Side-chain changes in a minibinder against a DUF1653 domain-containing protein

The starting design is an 82-residue helical minibinder that lays its first and third helices against strands and loops of its target, a DUF1653 domain-containing protein from Bacteria candidate phyla. Every structure and outcome described here is a computed prediction, not a measurement.

Target sequence: MQAEKDTEERKFVPGVYRHFKGGMYFALMLAKDSETEDDVVVYIPLYYKEESETKAWVRSLDDFMGTKELEDGTVVNRFEFVSER

Starting design: SKKNRVENLLVNLFIMLGYASAQAEGSSKEYRNELKKIRSEAKKVAREFKSAPEEEYKEMIKRLRDLKQRVADVIIEVLKQQ

Backbone model:
Amino acid sequence: MQAEKDTEERKFVPGVYRHFKGGMYFALMLAKDSETEDDVVVYIPLYYKEESETKAWVRSLDDFMGTKELEDGTVVNRFEFVSER
Amino acid sequence: SKKNRVENLLVNLFIMLGYASAQAEGSSKEYRNELKKIRSEAKKVAREFKSAPEEEYKEMIKRLRDLKQRVADVIIEVLKQQ
């Protein structure tokens, strides 16, 4: 159960994540910004929808593992790690 | 460029194949065999790409995208069974 499990900080692992809008992504690795030395997550769509869509995305580790407030005020994780089930 | 798209798709596909293979250890032989077929086809595209003329890149992109979709499907099914 989400509420029971994660009132505490979640750990990043490479693998499959579900974005709060429903899209599935594969997070390849953590990387560092060579200028700021900030940690970033490198990720790709699990399914490419267009032929031109072949570049990876980056997002700061804190944002990737953080929360998003929806229009109805609900706070959800931006990305949920997809394990069994 | 179309060349960069082929390159990106190849890298992404082989990384996903590695992940999928690791997750599929202990899963049904059907999933492991499917991953072997996908890897073989991906290697074939990679070999063809080395000497391919530019007009072939559009078709290679389609082949690699289809292979990526097959890997993604296997990953999702394997994760459901864990």

On binder helix 1, Arg5, Asn8 and Leu9 gather around target Thr54, while Asn12, Ile15, Met16 and Tyr19 cover a largely hydrophobic patch including target Phe26, Leu28 and Ile44. On helix 3, Lys68, Gln69, Ala72, Asp73 and Ile76 follow the target's Pro45 to Tyr48 segment, and Leu79 rests on target Val16. Each variant alters the binder and is compared with the parent sequence, the best design up to that point.

The first variant, p.Asn8Ser in helix 1, ranks lower than the parent sequence. Serine still touches target Thr54, as asparagine did, but binder Leu9 loses its contact with that threonine. Binder Arg65 gains a hydrogen bond to target Tyr48, apparently too little to compensate for looser packing.

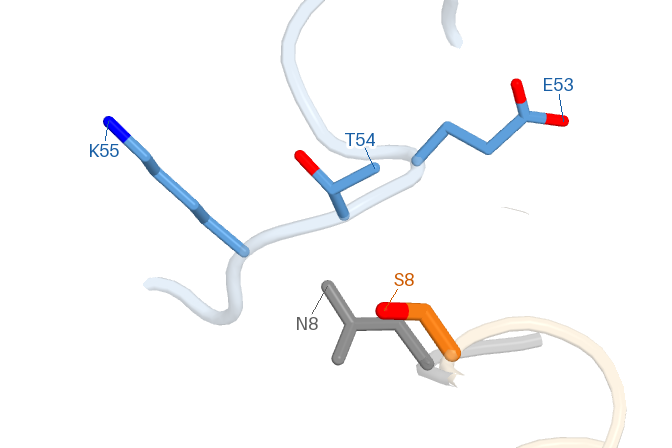
The p.Asn8Ser site beside target Glu53, Thr54 and Lys55, with the old side chain gray, the new one orange and target residues blue. Only one of the repeated predictions is pictured each time, with dashes for its possible hydrogen bonds; the discussion ignores those that don't recur across predictions.

With p.Leu9Asn, one position along, the design ranks far lower. Leucine lay against target Tyr48 and Thr54, whereas the variant cannot be placed on the target with confidence. A polar amide is probably a poor substitute for hydrocarbon against an aromatic ring and a threonine methyl group.

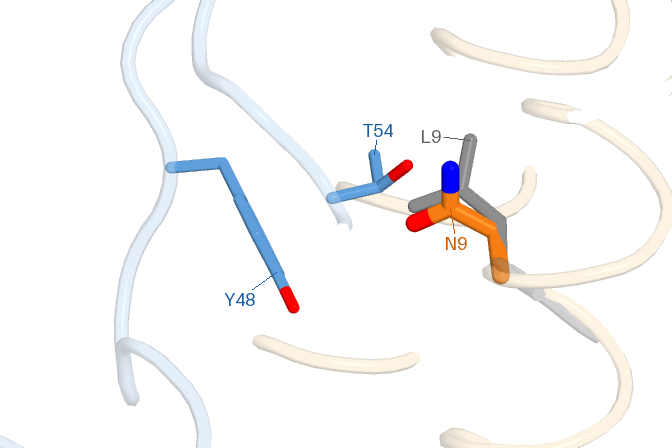
The p.Leu9Asn change with target Tyr48 and Thr54.

Near the end of helix 3, p.Leu79Tyr ranks lower. Tyrosine meets target Val82 instead of Val16, and binder Met16 separates from target Ile44. The larger ring may not fit where leucine sat, disturbing packing farther along the interface.

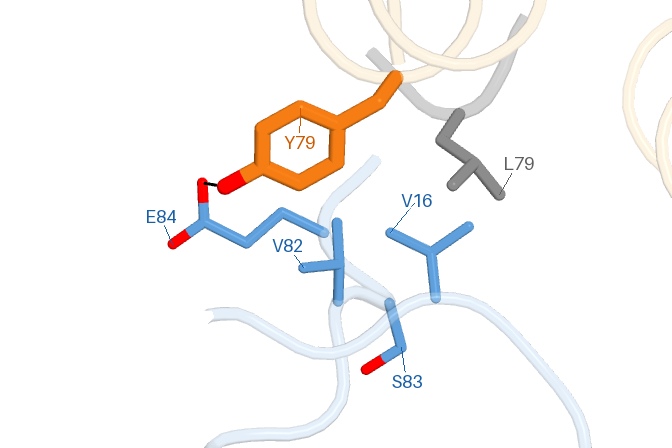
The p.Leu79Tyr change with target Val16, Val82, Ser83 and Glu84.

The change p.Leu9Met probably ranks lower, though the result is uncertain. Methionine finds no consistent partner in place of target Tyr48 and Thr54. Binder Asn8 also loses target Thr54, and binder Met16 loses target Ile44. Hydrophobicity alone seems insufficient here, perhaps because a flexible, unbranched chain settles less well than leucine.

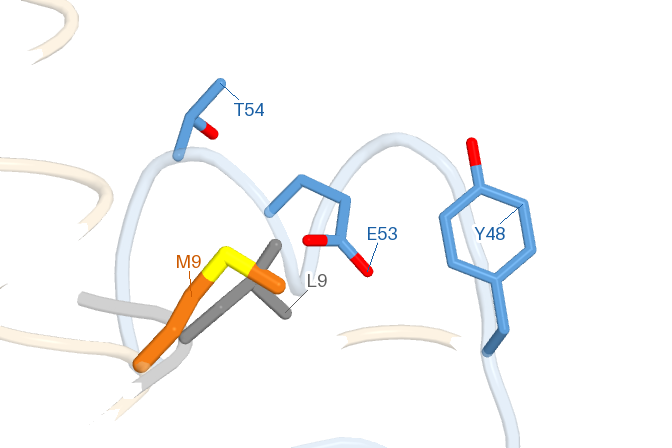
The p.Leu9Met change with target Tyr48, Glu53 and Thr54.

In helix 3, p.Gln69Asn ranks higher and becomes the parent sequence. Asparagine keeps glutamine's packing against target Tyr47 and adds a hydrogen bond to the backbone of target Tyr48, while binder Lys68 now touches Tyr47 too. Removing a methylene group plausibly puts the same amide at a better distance from the loop's main chain.

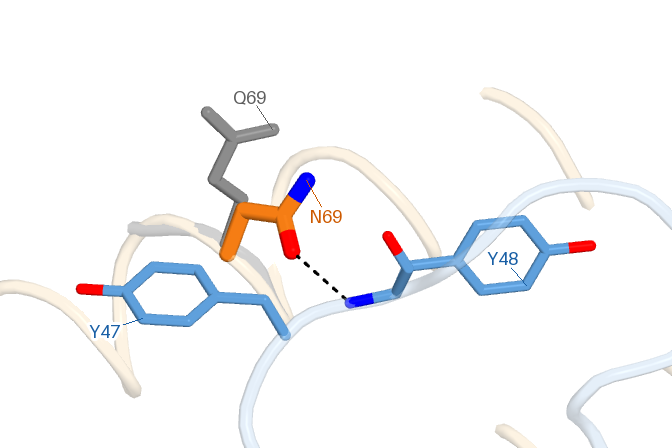
The p.Gln69Asn change with target Tyr47 and Tyr48.

Combining p.Asn69Ser and p.Asp73Phe gives a variant that ranks far lower. No reliable binding arrangement emerges. In the parent sequence both residues lie against target Tyr47, with Asp73 hydrogen bonding to it and Asn69 to the backbone of target Tyr48. Serine may be too short, and phenylalanine's side chain cannot make such a bond, but their effects cannot be separated.

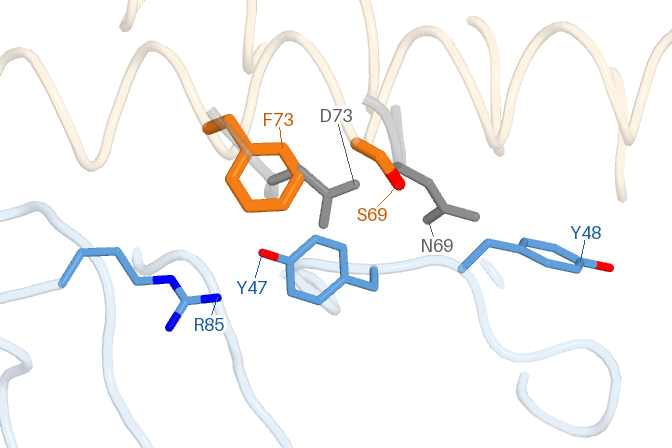
The p.Asn69Ser and p.Asp73Phe changes with target Tyr47, Tyr48 and Arg85.

Also in helix 3, p.Lys68Thr ranks higher and is carried forward. Threonine keeps the contact with target Tyr48 but gives up lysine's packing on target Tyr47 and its hydrogen bond to the backbone of target Pro45. The gains lie in helix 1: Arg5 bonds to the backbone of target Glu50 and Ser52, and Asn8 to target Thr54. Removing the long, charged lysine may let the binder seat itself better.

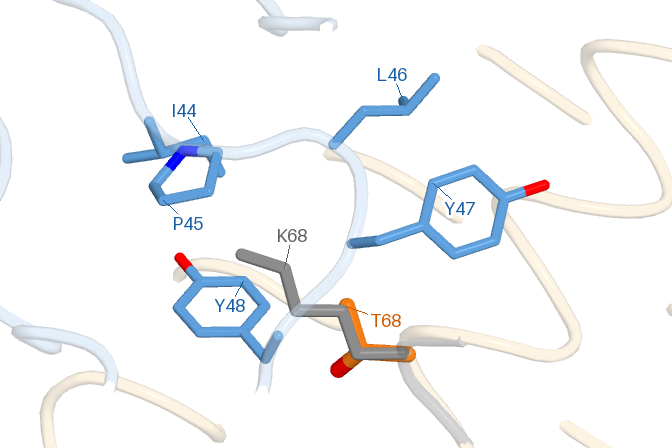
The p.Lys68Thr change with target Ile44, Pro45, Leu46, Tyr47 and Tyr48.

The neighboring helix 3 changes p.Ile75Phe and p.Ile76Gln together rank far lower. Ile75 only grazed target Val16, and phenylalanine now reaches target Gly15 and Phe26. Position 76 leaves target Leu46 for Val16, while binder Tyr19 and Leu79 lose target Gly15 and Val16, respectively. The new residues appear to displace established contacts. Crowding by the ring, a polar group on a hydrophobic surface, or both could be responsible.

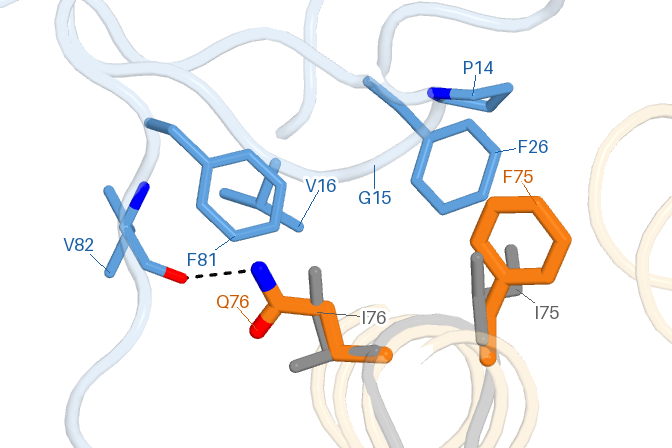
The p.Ile75Phe and p.Ile76Gln changes, with the old binder laid onto the new pose, near target Gly15, Val16 and Phe26.

A variant carrying p.Tyr19His in helix 1 and p.Thr68His in helix 3 ranks higher, and both histidines enter the parent sequence. His19 keeps tyrosine's contact with target Phe26, trades target Gly15 for Pro14, and hydrogen bonds to the backbone of target Leu28. His68 keeps target Tyr48, adds Ile44, and bonds to the backbone of Pro45 and Leu46.

Elsewhere, binder Asn8, Ile75 and Leu79 gain contacts with target Lys55, Phe26 and Ser83, respectively, although Arg5 loses its backbone bonds and Met16 leaves target Ile44. A compact ring that both packs and hydrogen bonds seems suited to hydrophobic surfaces edged by exposed backbone, but neither histidine can be credited alone.

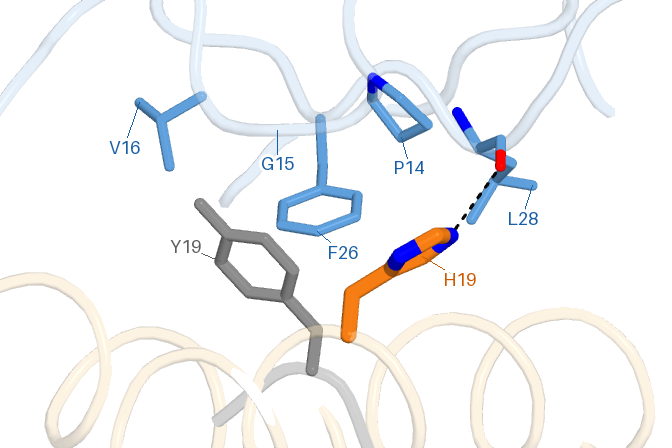
The p.Tyr19His change with target Pro14, Gly15, Val16, Phe26 and Leu28.

Pairing p.Leu9Val with p.Ile76Met leaves the rank about level, so the parent sequence stands. Valine preserves leucine's contacts with target Tyr48 and Thr54, consistent with a preference for a branched hydrophobic residue. Methionine keeps target Leu46 and extends to target Val16, which binder Leu79 loses. This looks like an exchange of packing with little net effect.

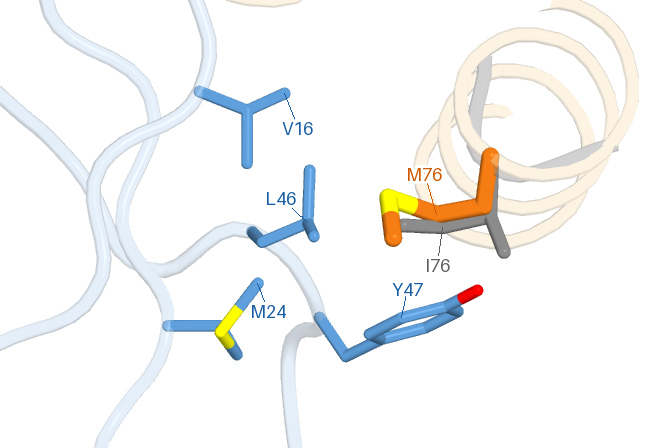
The p.Ile76Met change with target Val16, Met24, Leu46 and Tyr47.

The pair p.Leu9Ile and p.Ala72Val ranks far lower. The prediction yields no dependable pose, so the new contacts are unknown. Ala72 sat against target Leu46 and Tyr47, where valine's extra bulk could push helix 3 away. The apparent tolerance of valine at position 9 makes position 72 the likelier cause, though isoleucine is not ruled out.

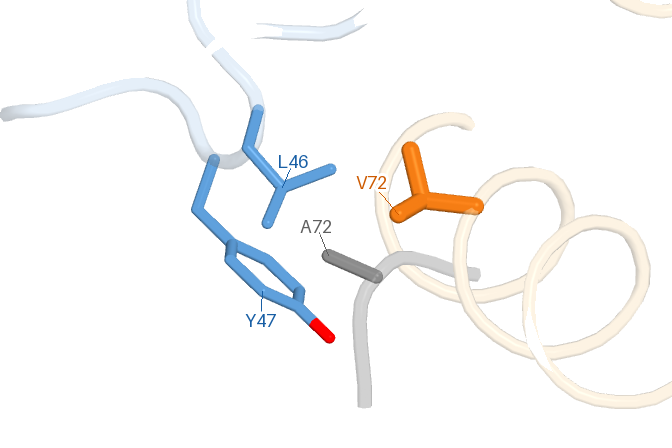
The p.Ala72Val change with target Leu46 and Tyr47.

In helix 1, p.Met16Leu ranks about the same and is not kept. Leucine lies against target Phe26 just as methionine does in the parent sequence. Binder Ile15 gains target Met29 and binder His19 packs against target Leu28, while binder Leu79 loses target Ser83. Either hydrophobic side chain seems adequate beside this ring.

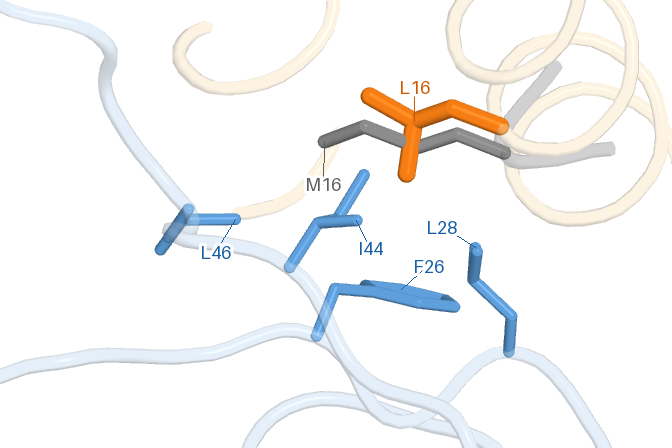
The p.Met16Leu change with target Phe26, Leu28, Ile44 and Leu46.

Made again in the current parent sequence, p.Asn8Ser hardly moves the rank and is set aside. Serine lacks asparagine's hydrogen bond to target Thr54 but still touches Thr54 and Lys55, and binder Asn12 gains a contact with target Leu28. This time binder Leu9 stays on Thr54, which may explain why the earlier penalty disappears. The effect of a change can depend on the sequence around it.

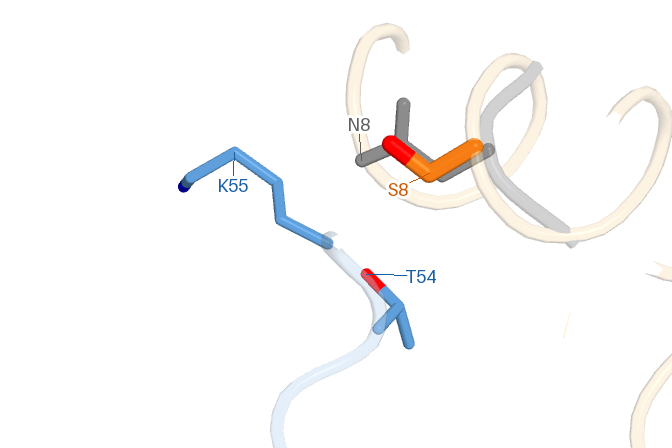
The p.Asn8Ser change with target Thr54 and Lys55.

At the end of helix 3, p.Lys80Arg ranks alongside the parent sequence, which is retained. Lysine scarcely reached target Arg85, whereas arginine packs against it. A peripheral contact between like-charged side chains probably adds little.

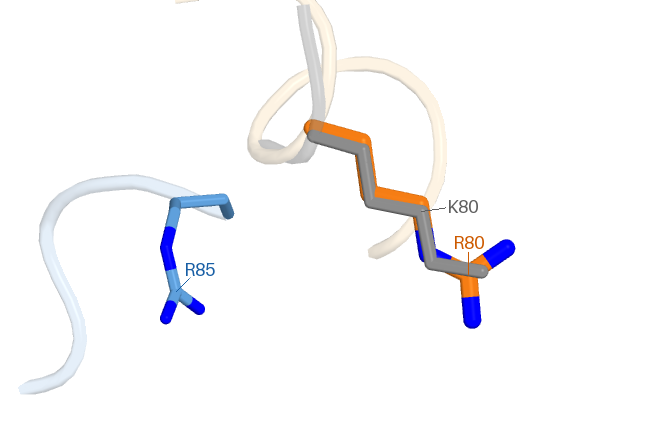
The p.Lys80Arg change with target Arg85.

With p.Asn12Ser in helix 1 and p.Asp73Ile in helix 3, the design ranks far lower. Its position on the target becomes uncertain. Asn12 had packed against target Ile44 and hydrogen bonded to target Tyr48 and the backbone of Thr54, while Asp73 both touched and bonded to target Tyr47. Serine has less reach and isoleucine has no polar side-chain group. Both variants that remove Asp73 fare badly, but each carries another change, so its importance remains an inference.

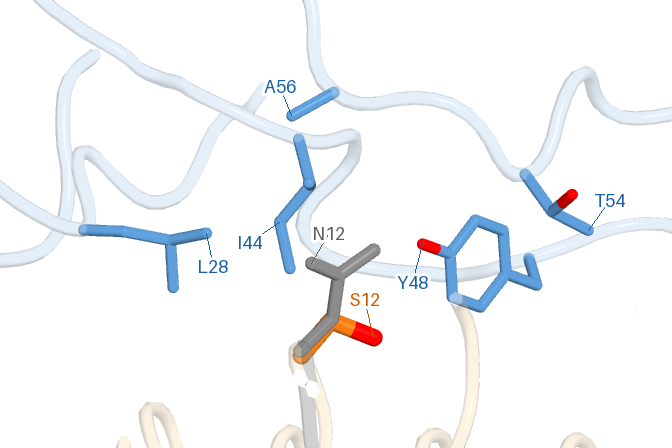
The p.Asn12Ser change, with the variant laid onto the earlier design's pose, near target Ile44, Tyr48 and Thr54.

Reversing a charge in helix 3 with p.Arg65Glu gives a design that ranks lower. Arginine lay against target Tyr48 and Glu50, and glutamate keeps only Tyr48. Binder Asn8 also loses target Lys55, although binder Arg5 regains its bond to the backbone of target Ser52. Repulsion between the new carboxylate and target Glu50 is a reasonable explanation.

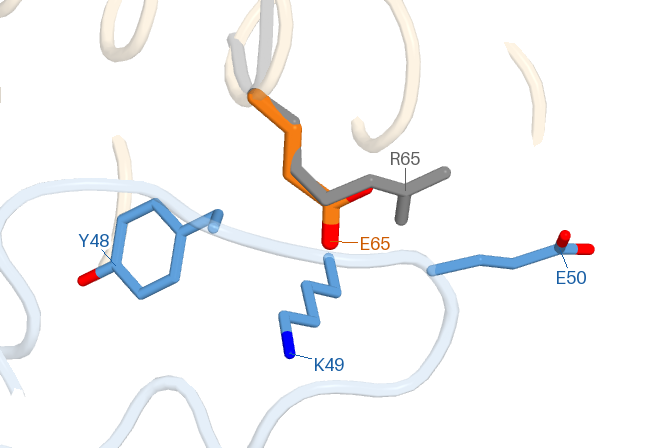
The p.Arg65Glu change with target Tyr48, Lys49 and Glu50.

Trimming a helix 1 side chain with p.Ile15Ala leaves the rank essentially unchanged, and the change is not adopted. Alanine only brushes target Leu28, against which isoleucine packed, while binder Arg5 recovers a hydrogen bond to the backbone of target Glu50. The lost packing may be minor, or the new bond may offset it.

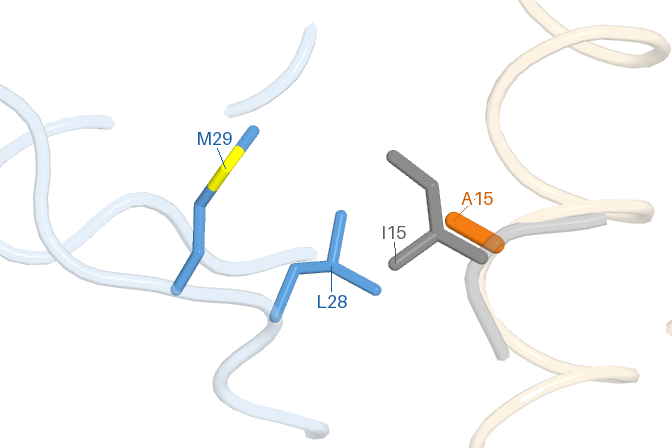
The p.Ile15Ala change with target Leu28 and Met29.

The best design overall carries p.Tyr19His, p.Lys68His (by way of threonine) and p.Gln69Asn. It ranks far higher than the starting design, and its interface is predicted with confidence.

Final design: SKKNRVENLLVNLFIMLGHASAQAEGSSKEYRNELKKIRSEAKKVAREFKSAPEEEYKEMIKRLRDLHNRVADVIIEVLKQQ

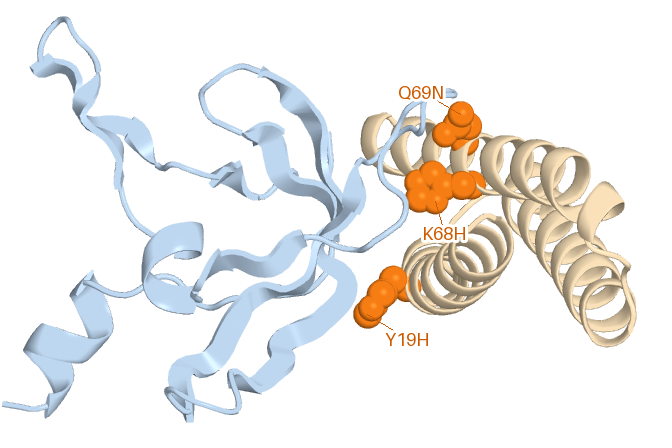
The whole final complex, with the target pale blue, the binder pale orange and side chains that differ from the start as orange spheres.

The predictions favor a binder that packs against the target's Pro45 to Tyr48 segment while hydrogen bonding to its backbone. Binder His68 and Asn69 do both, with Asp73 bonding to target Tyr47, a small Ala72 fitting against Leu46 and Tyr47, and Arg65 beside target Glu50. On helix 1, they favor a branched hydrophobic residue such as Leu9 against target Tyr48 and Thr54, with Asn12 bridging the same residues and His19 reaching the backbone of target Leu28. Aliphatic residues at binder positions 16, 75, 76 and 79 cover target Phe26, Leu46 and Val16. Binder positions 15 and 80, and position 8 in the final background, appear more forgiving.

The predictions disfavor asparagine and probably methionine at binder position 9, glutamate at 65 and tyrosine at 79. On the evidence of paired changes only, they also argue against added bulk at 72 or 75, a polar residue at 76, shortening Asn12 or Asn69, and replacing Asp73 with a hydrophobic side chain.